Nanobody against a bacterial PIN-family toxin: mutation notes

The surface covered by this binder is built mostly from helices and the loops beside them, with a short piece of strand at one edge. It is a mixed patch: greasy and aromatic side chains, exposed backbone, and a lysine. The target is a putative toxin component of a toxin-antitoxin system, from the PIN family, whose members are typically RNA-cutting enzymes. The binder is a nanobody, a single antibody domain that reaches its target mainly through three CDR loops. Structures and outcomes alike are computed, not measured: every verdict on binding comes from a predicted interface score.

Target sequence: MNTGRNTKKIKITVDTNILISVFVYPGTTVVRIFDDIFDGKILLGLSDEILREFTGVCVRKFDYDAETAVKYSDLIRRHSVIVYPTETVNIIKDEPDNRILECADEFKADYIISGDRHLLDVKKYKNIKIITPADFIKTL
Starting binder sequence: QVQLQESGGGLVQAGGSLRLSCVASGRDFRLNAAVWFRQAPGKERKFVAAINILGTRYAESVKGRFTISRDNAKNTVHLQMNSLKPEDTAVYYCHSRDSDTLQEYWGKGTQVTVSS

Numbering runs sequentially along each chain as shown, so binder positions do not follow a standard antibody scheme.

In the starting model, the binder's Ala33, Val35, Phe37 and Phe47 lie against target Tyr25, Phe62 and Asp63. In the second CDR, Asn52 hydrogen-bonds to the backbone of target Phe23 and Val24, Ile53 rests on Pro26, and Arg57 reaches the loop at Phe62 to Tyr64. The third CDR, from His95 to Leu102, spans Asn17, Ser21, Tyr25, Gly27, Thr29, Gly115, Pro133 and Ala134. This design is the first parent; each mutant below is compared with the parent of its moment.

The first mutant carries I53W. Ile53, in the second CDR, sits against target Pro26. Carrying I53W, the binder is predicted to be strongly impaired in binding relative to the parent, which stays in place. The model finds no dependable placement for Trp53; a likely reason is that the much larger indole does not fit where isoleucine did.

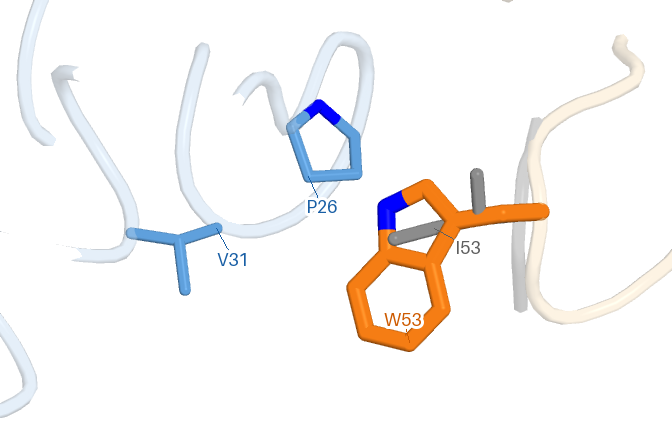
I53W, with the old side chain in gray, the new one in orange and target Pro26 and Val31 in blue, laid onto the earlier design's pose. These views use one predicted model apiece and draw its polar contacts as dashes; the text goes by what most predictions agree on, which may be fewer bonds.

The next mutant carries R57F. Arg57, late in the second CDR, hydrogen-bonds through its side chain to the backbone of target Phe62 and Asp63 and lies against Tyr64. Variant R57F is annotated as strongly affinity-lowering, a computed label, and the parent is kept. Phe57 has no reliable modelled position. Phenylalanine cannot make arginine's hydrogen bonds, which probably matters here.

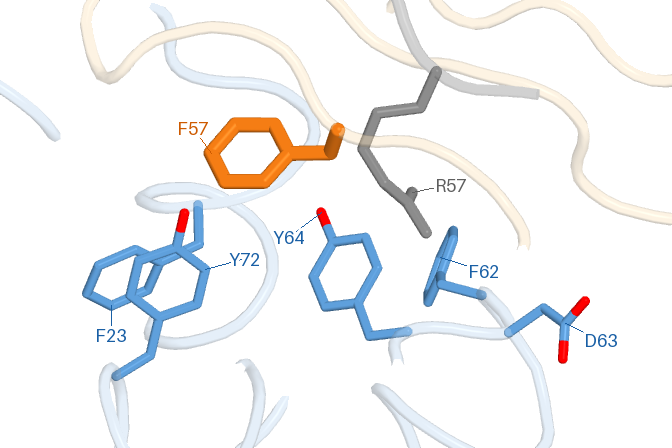
R57F beside target Phe23, Phe62, Asp63, Tyr64 and Tyr72.

H95R and D100T come together in the next mutant, both in the third CDR. His95 hydrogen-bonds to target Tyr25 and also packs against it; Asp100 hydrogen-bonds to Thr29 and pairs backbone to backbone with Ala134. If the binder is given H95R and D100T, it will likely bind the target much worse, so the parent does not change. Neither new residue is placed with confidence. The pair removes both an aromatic ring and a negative charge, and the result cannot be assigned to either mutation.

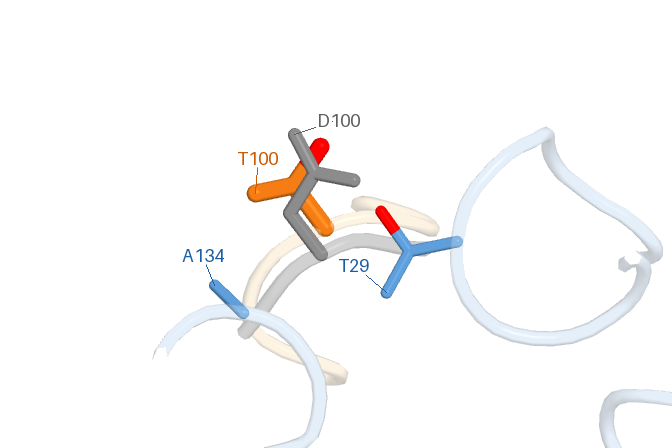
D100T with target Thr29 and Ala134, laid onto the earlier design's pose.

R57Y returns to Arg57 and its contacts with target Phe62, Asp63 and Tyr64. Carrying R57Y, the binder is expected to be strongly impaired in binding, and the parent remains. Tyr57 gets no trustworthy pose. Tyrosine keeps a polar group but not the positive charge, which may be what this loop, with its acidic Asp63, favors.

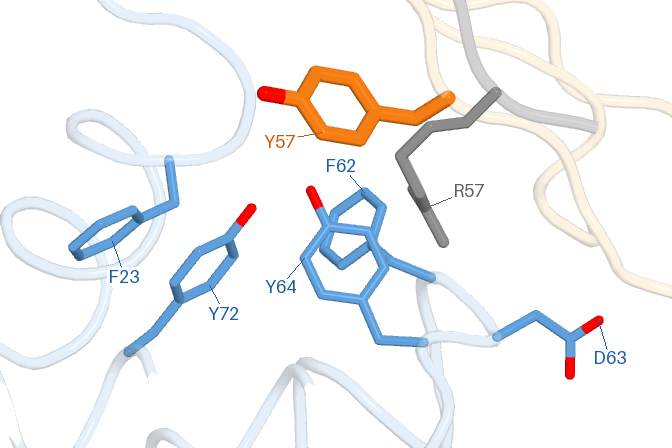
R57Y beside target Phe23, Phe62, Asp63, Tyr64 and Tyr72.

The next mutant pairs R57L with T101V. Arg57 has the same role as before, while Thr101, in the third CDR, only just reaches target Gly115. The double variant is annotated as strongly affinity-lowering by prediction, and the parent stays. Both new side chains are left without a firm position. Leucine offers neither charge nor hydrogen bonds, a plausible cause, though T101V is not tested alone.

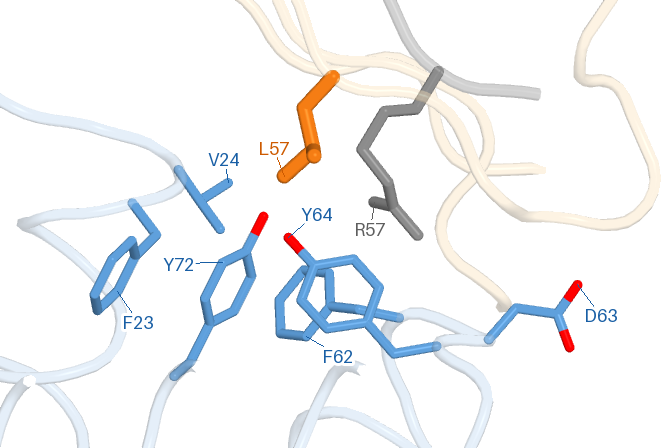
R57L beside target Phe23, Val24, Phe62, Asp63, Tyr64 and Tyr72.

L54I and R57T follow, both in the second CDR. Leu54 grazes target Phe23; Arg57 holds the Phe62 to Tyr64 loop. Given these two mutations, the binder will likely bind the target much worse, and the parent is retained. Neither replacement is confidently placed. Threonine is polar but short and uncharged, so it probably cannot stand in for arginine; the share due to L54I is unknown.

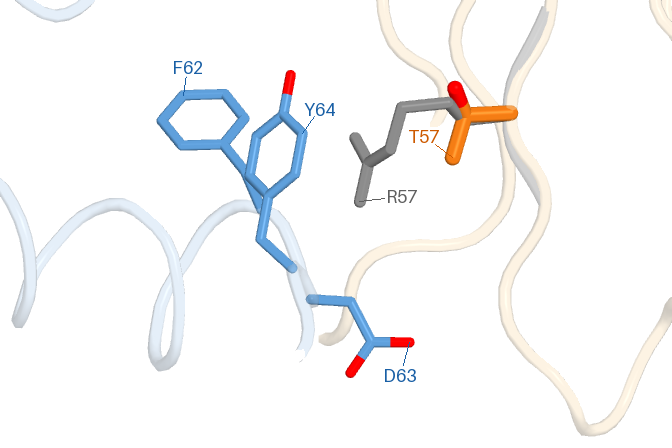
R57T with target Phe62, Asp63 and Tyr64, laid onto the earlier design's pose.

The next mutant carries L102I. Leu102, near the end of the third CDR, packs against target Ile18, Gly115 and Pro133. Carrying L102I, the binder is predicted to be improved in binding, and it becomes the new parent. Ile102 keeps those three contacts and adds Asn17. The two side chains are equally greasy and equal in size, so the gain may come from the change of shape.

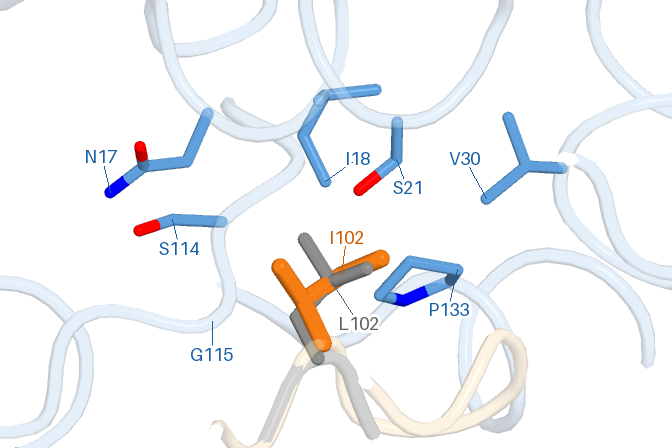
L102I among target Asn17, Ile18, Ser21, Val30, Ser114, Gly115 and Pro133.

I53V and S99A are made together on this parent. Ile53 packs against target Pro26, and Ser99, in the third CDR, against Gly27. The double variant is annotated as strongly affinity-lowering, again a computed call, and the parent holds. Val53 now only skims Pro26, and Ala99 lies loosely near Gly27, Thr28, Thr29 and Val30. Arg97 gains a hydrogen bond to Asn17, while Ile102 loses Gly115. Both mutations trim the side chain, which may loosen the fit, but their effects cannot be separated.

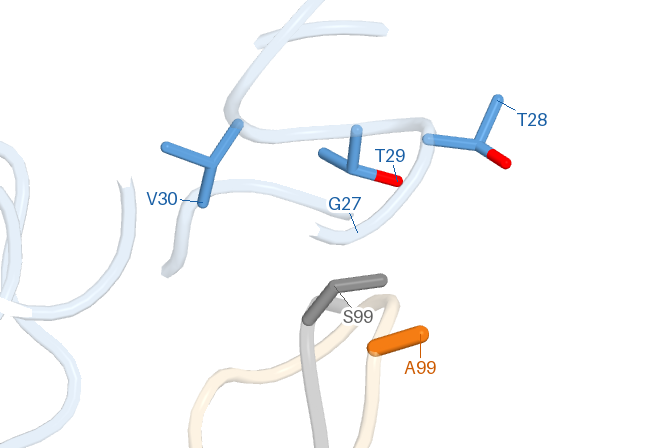
S99A beside target Gly27, Thr28, Thr29 and Val30.

A59M lies at the edge of the second CDR, where Ala59 comes just within reach of target Asp63. If the binder is given A59M, it will likely bind the target no differently, and the parent is not replaced. Met59 touches Asp63 as lightly as alanine did, so the longer side chain appears to find no new partner.

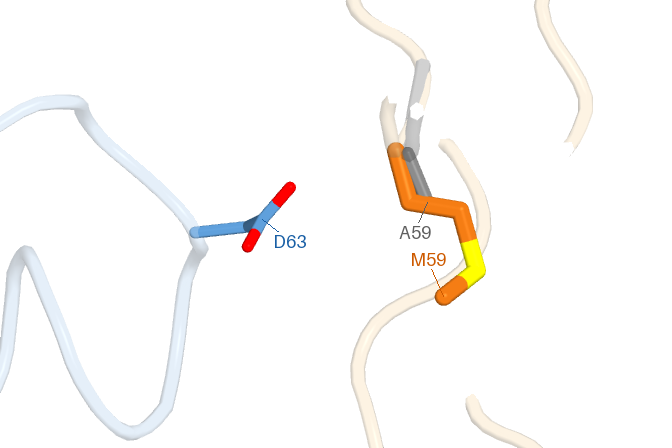
A59M beside target Asp63.

The next mutant joins D100K and E104A in the third CDR. Asp100 hydrogen-bonds to target Thr29 and both pairs with and packs against Ala134; Glu104 sits near Asn17 and Lys61. Carrying both, the binder is expected to be strongly impaired in binding, so the parent stands. Neither new residue has a dependable pose. Together they reverse one negative charge and delete another close to a target lysine, a likely but undivided cause.

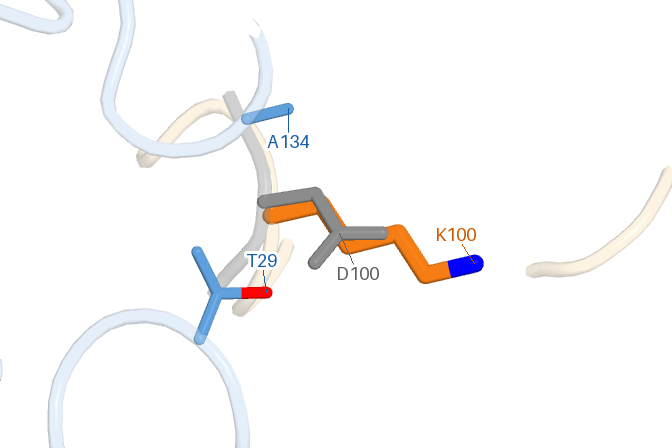
D100K beside target Thr29 and Ala134.

R97M is also in the third CDR. Arg97 hydrogen-bonds to the backbone of target Asn17 and to Ser21, packs on Asn17 and Tyr25, and brings its positive charge close to that of Lys61. Variant R97M is annotated as affinity-enhancing by prediction, and it becomes the parent. Met97 packs on Asn17, Ser21 and Tyr25. Glu104 gains a salt bridge with Lys61 and a hydrogen bond to Asn17, though Ile102 loses Gly115. Relief from like charges probably outweighs the lost hydrogen bonds.

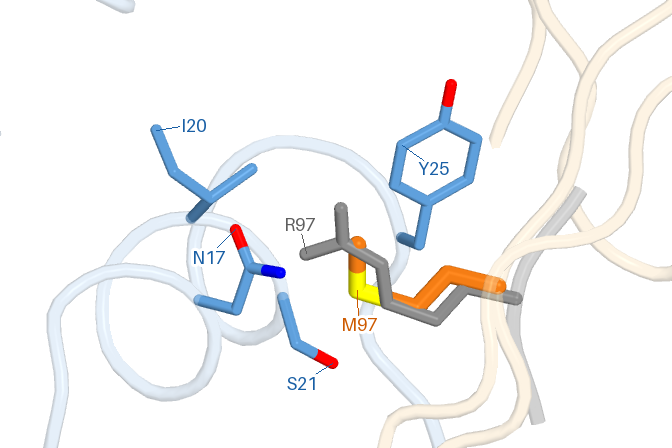
R97M beside target Asn17, Ile20, Ser21 and Tyr25.

R57M is made on the new parent, where Arg57 hydrogen-bonds to the backbone of target Phe62 and to Tyr64, and packs on Tyr64. With R57M, the binder will likely bind the target much worse, and the parent is kept. Met57 is not placed reliably. Methionine is long and flexible but uncharged, which suggests that length alone does not replace arginine.

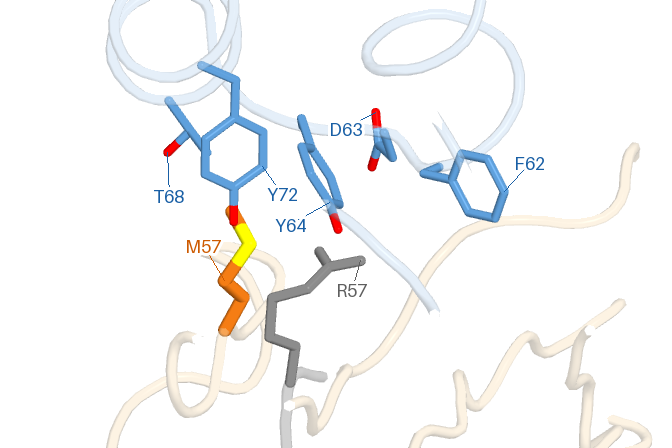
R57M beside target Phe62, Asp63, Tyr64, Thr68 and Tyr72.

L54F and I102A are made together. Leu54 has no steady contact in this parent, while Ile102 packs on target Asn17, Ile18 and Pro133. Carrying both, the binder is predicted to be improved in binding, and it becomes the parent. Phe54 now packs on Pro26, and Ala102 keeps only Pro133. The new aromatic contact may offset what the smaller residue gives up, but neither mutation can be credited alone.

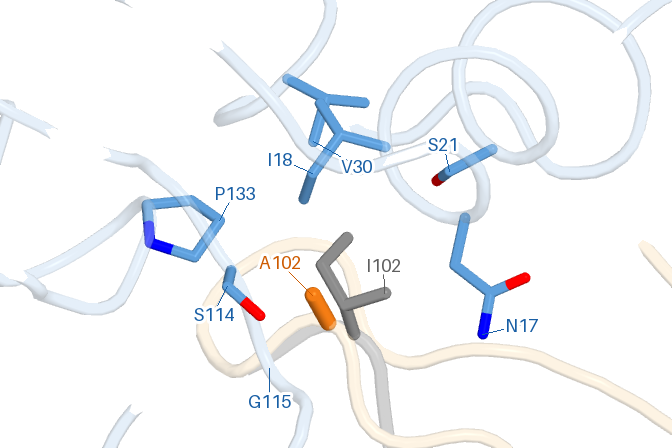
I102A among target Asn17, Ile18, Ser21, Val30, Ser114, Gly115 and Pro133.

A34Y and A102R form the next mutant. Ala34, in the first CDR, lightly touches target Tyr25; Ala102 packs on Pro133. The double variant is annotated as strongly affinity-lowering in the computation, and the parent stays. Both new side chains lack a confident position. Each is far bulkier than alanine, so crowding is a reasonable guess, with the blame unassigned.

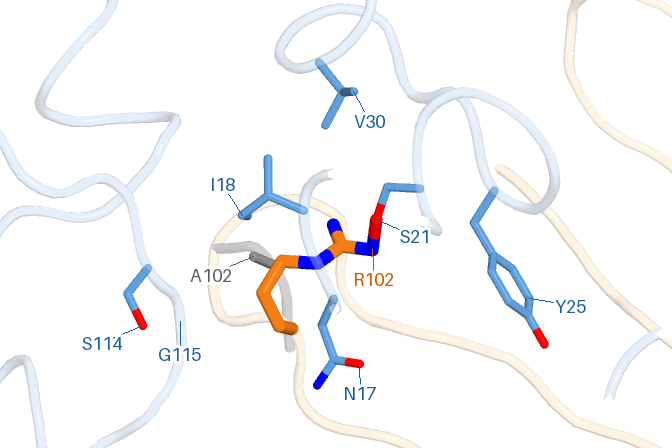
A102R among target Asn17, Ile18, Ser21, Tyr25, Val30, Ser114 and Gly115.

A33W and M97Y both change residues that pack on target Tyr25: Ala33 from the first CDR, and Met97 from the third, which also meets Asn17 and Ser21. If the binder is given both, it will likely bind the target much worse, and the parent is unchanged. Neither aromatic residue is placed with confidence. Two large, rigid rings may overfill the space, though either could be responsible.

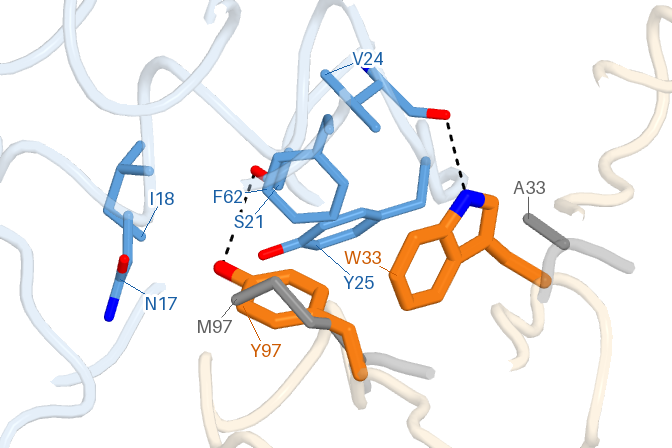
M97Y and A33W among target Asn17, Ile18, Ser21, Val24, Tyr25 and Phe62.

T101S concerns Thr101, which lies loosely near target Ser114, Gly115, Thr132 and Pro133. Carrying T101S, the binder is predicted to be unchanged in binding, and the parent is not replaced. Ser101 has the same light contacts. The two residues differ by one methyl group and share a hydroxyl, which fits the result.

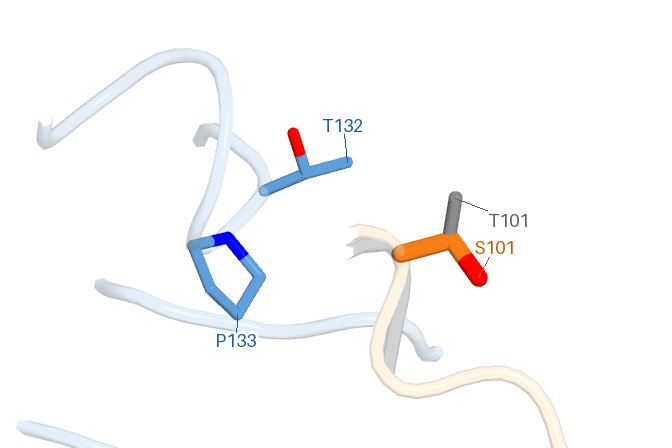
T101S beside target Thr132 and Pro133.

The overall best is therefore the parent that carries R97M, L54F and I102A, the last of these having replaced the earlier L102I. It is predicted to bind far better than the starting design.

Final binder sequence: QVQLQESGGGLVQAGGSLRLSCVASGRDFRLNAAVWFRQAPGKERKFVAAINIFGTRYAESVKGRFTISRDNAKNTVHLQMNSLKPEDTAVYYCHSMDSDTAQEYWGKGTQVTVSS

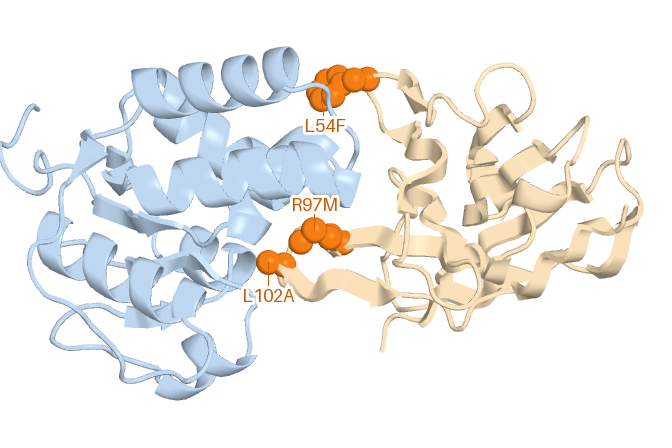
The whole final complex, target in pale blue and binder in pale orange, with the side chains that differ from the start as orange spheres.

What this target wants, as far as the predictions go, is an arginine at 57. Phe, Tyr and Met each fail there alone, and Leu and Thr fail alongside a second mutation; none of them carries arginine's positive charge. At 97 the predictions favor greasy, flexible methionine over arginine near target Lys61, while tyrosine fails only in company with A33W. Glu104 then forms a salt bridge with that lysine, so an acid is favored at 104, and another at 100, where Asp100 meets Thr29 and Ala134. Both acids were tested only in combinations.

Against target Pro26, isoleucine suits 53, and tryptophan is best avoided; valine remains uncertain because it came with S99A. Phenylalanine at 54 adds to the same contact, but it arrived with I102A. Position 102 accepts small or medium greasy residues beside Pro133, and arginine there looks risky. Small residues at 33 and 34, and His95 against Tyr25, are best left alone, although their replacements were never tried singly. Positions 59 and 101 tolerate the modest changes A59M and T101S, and offer little to gain from them.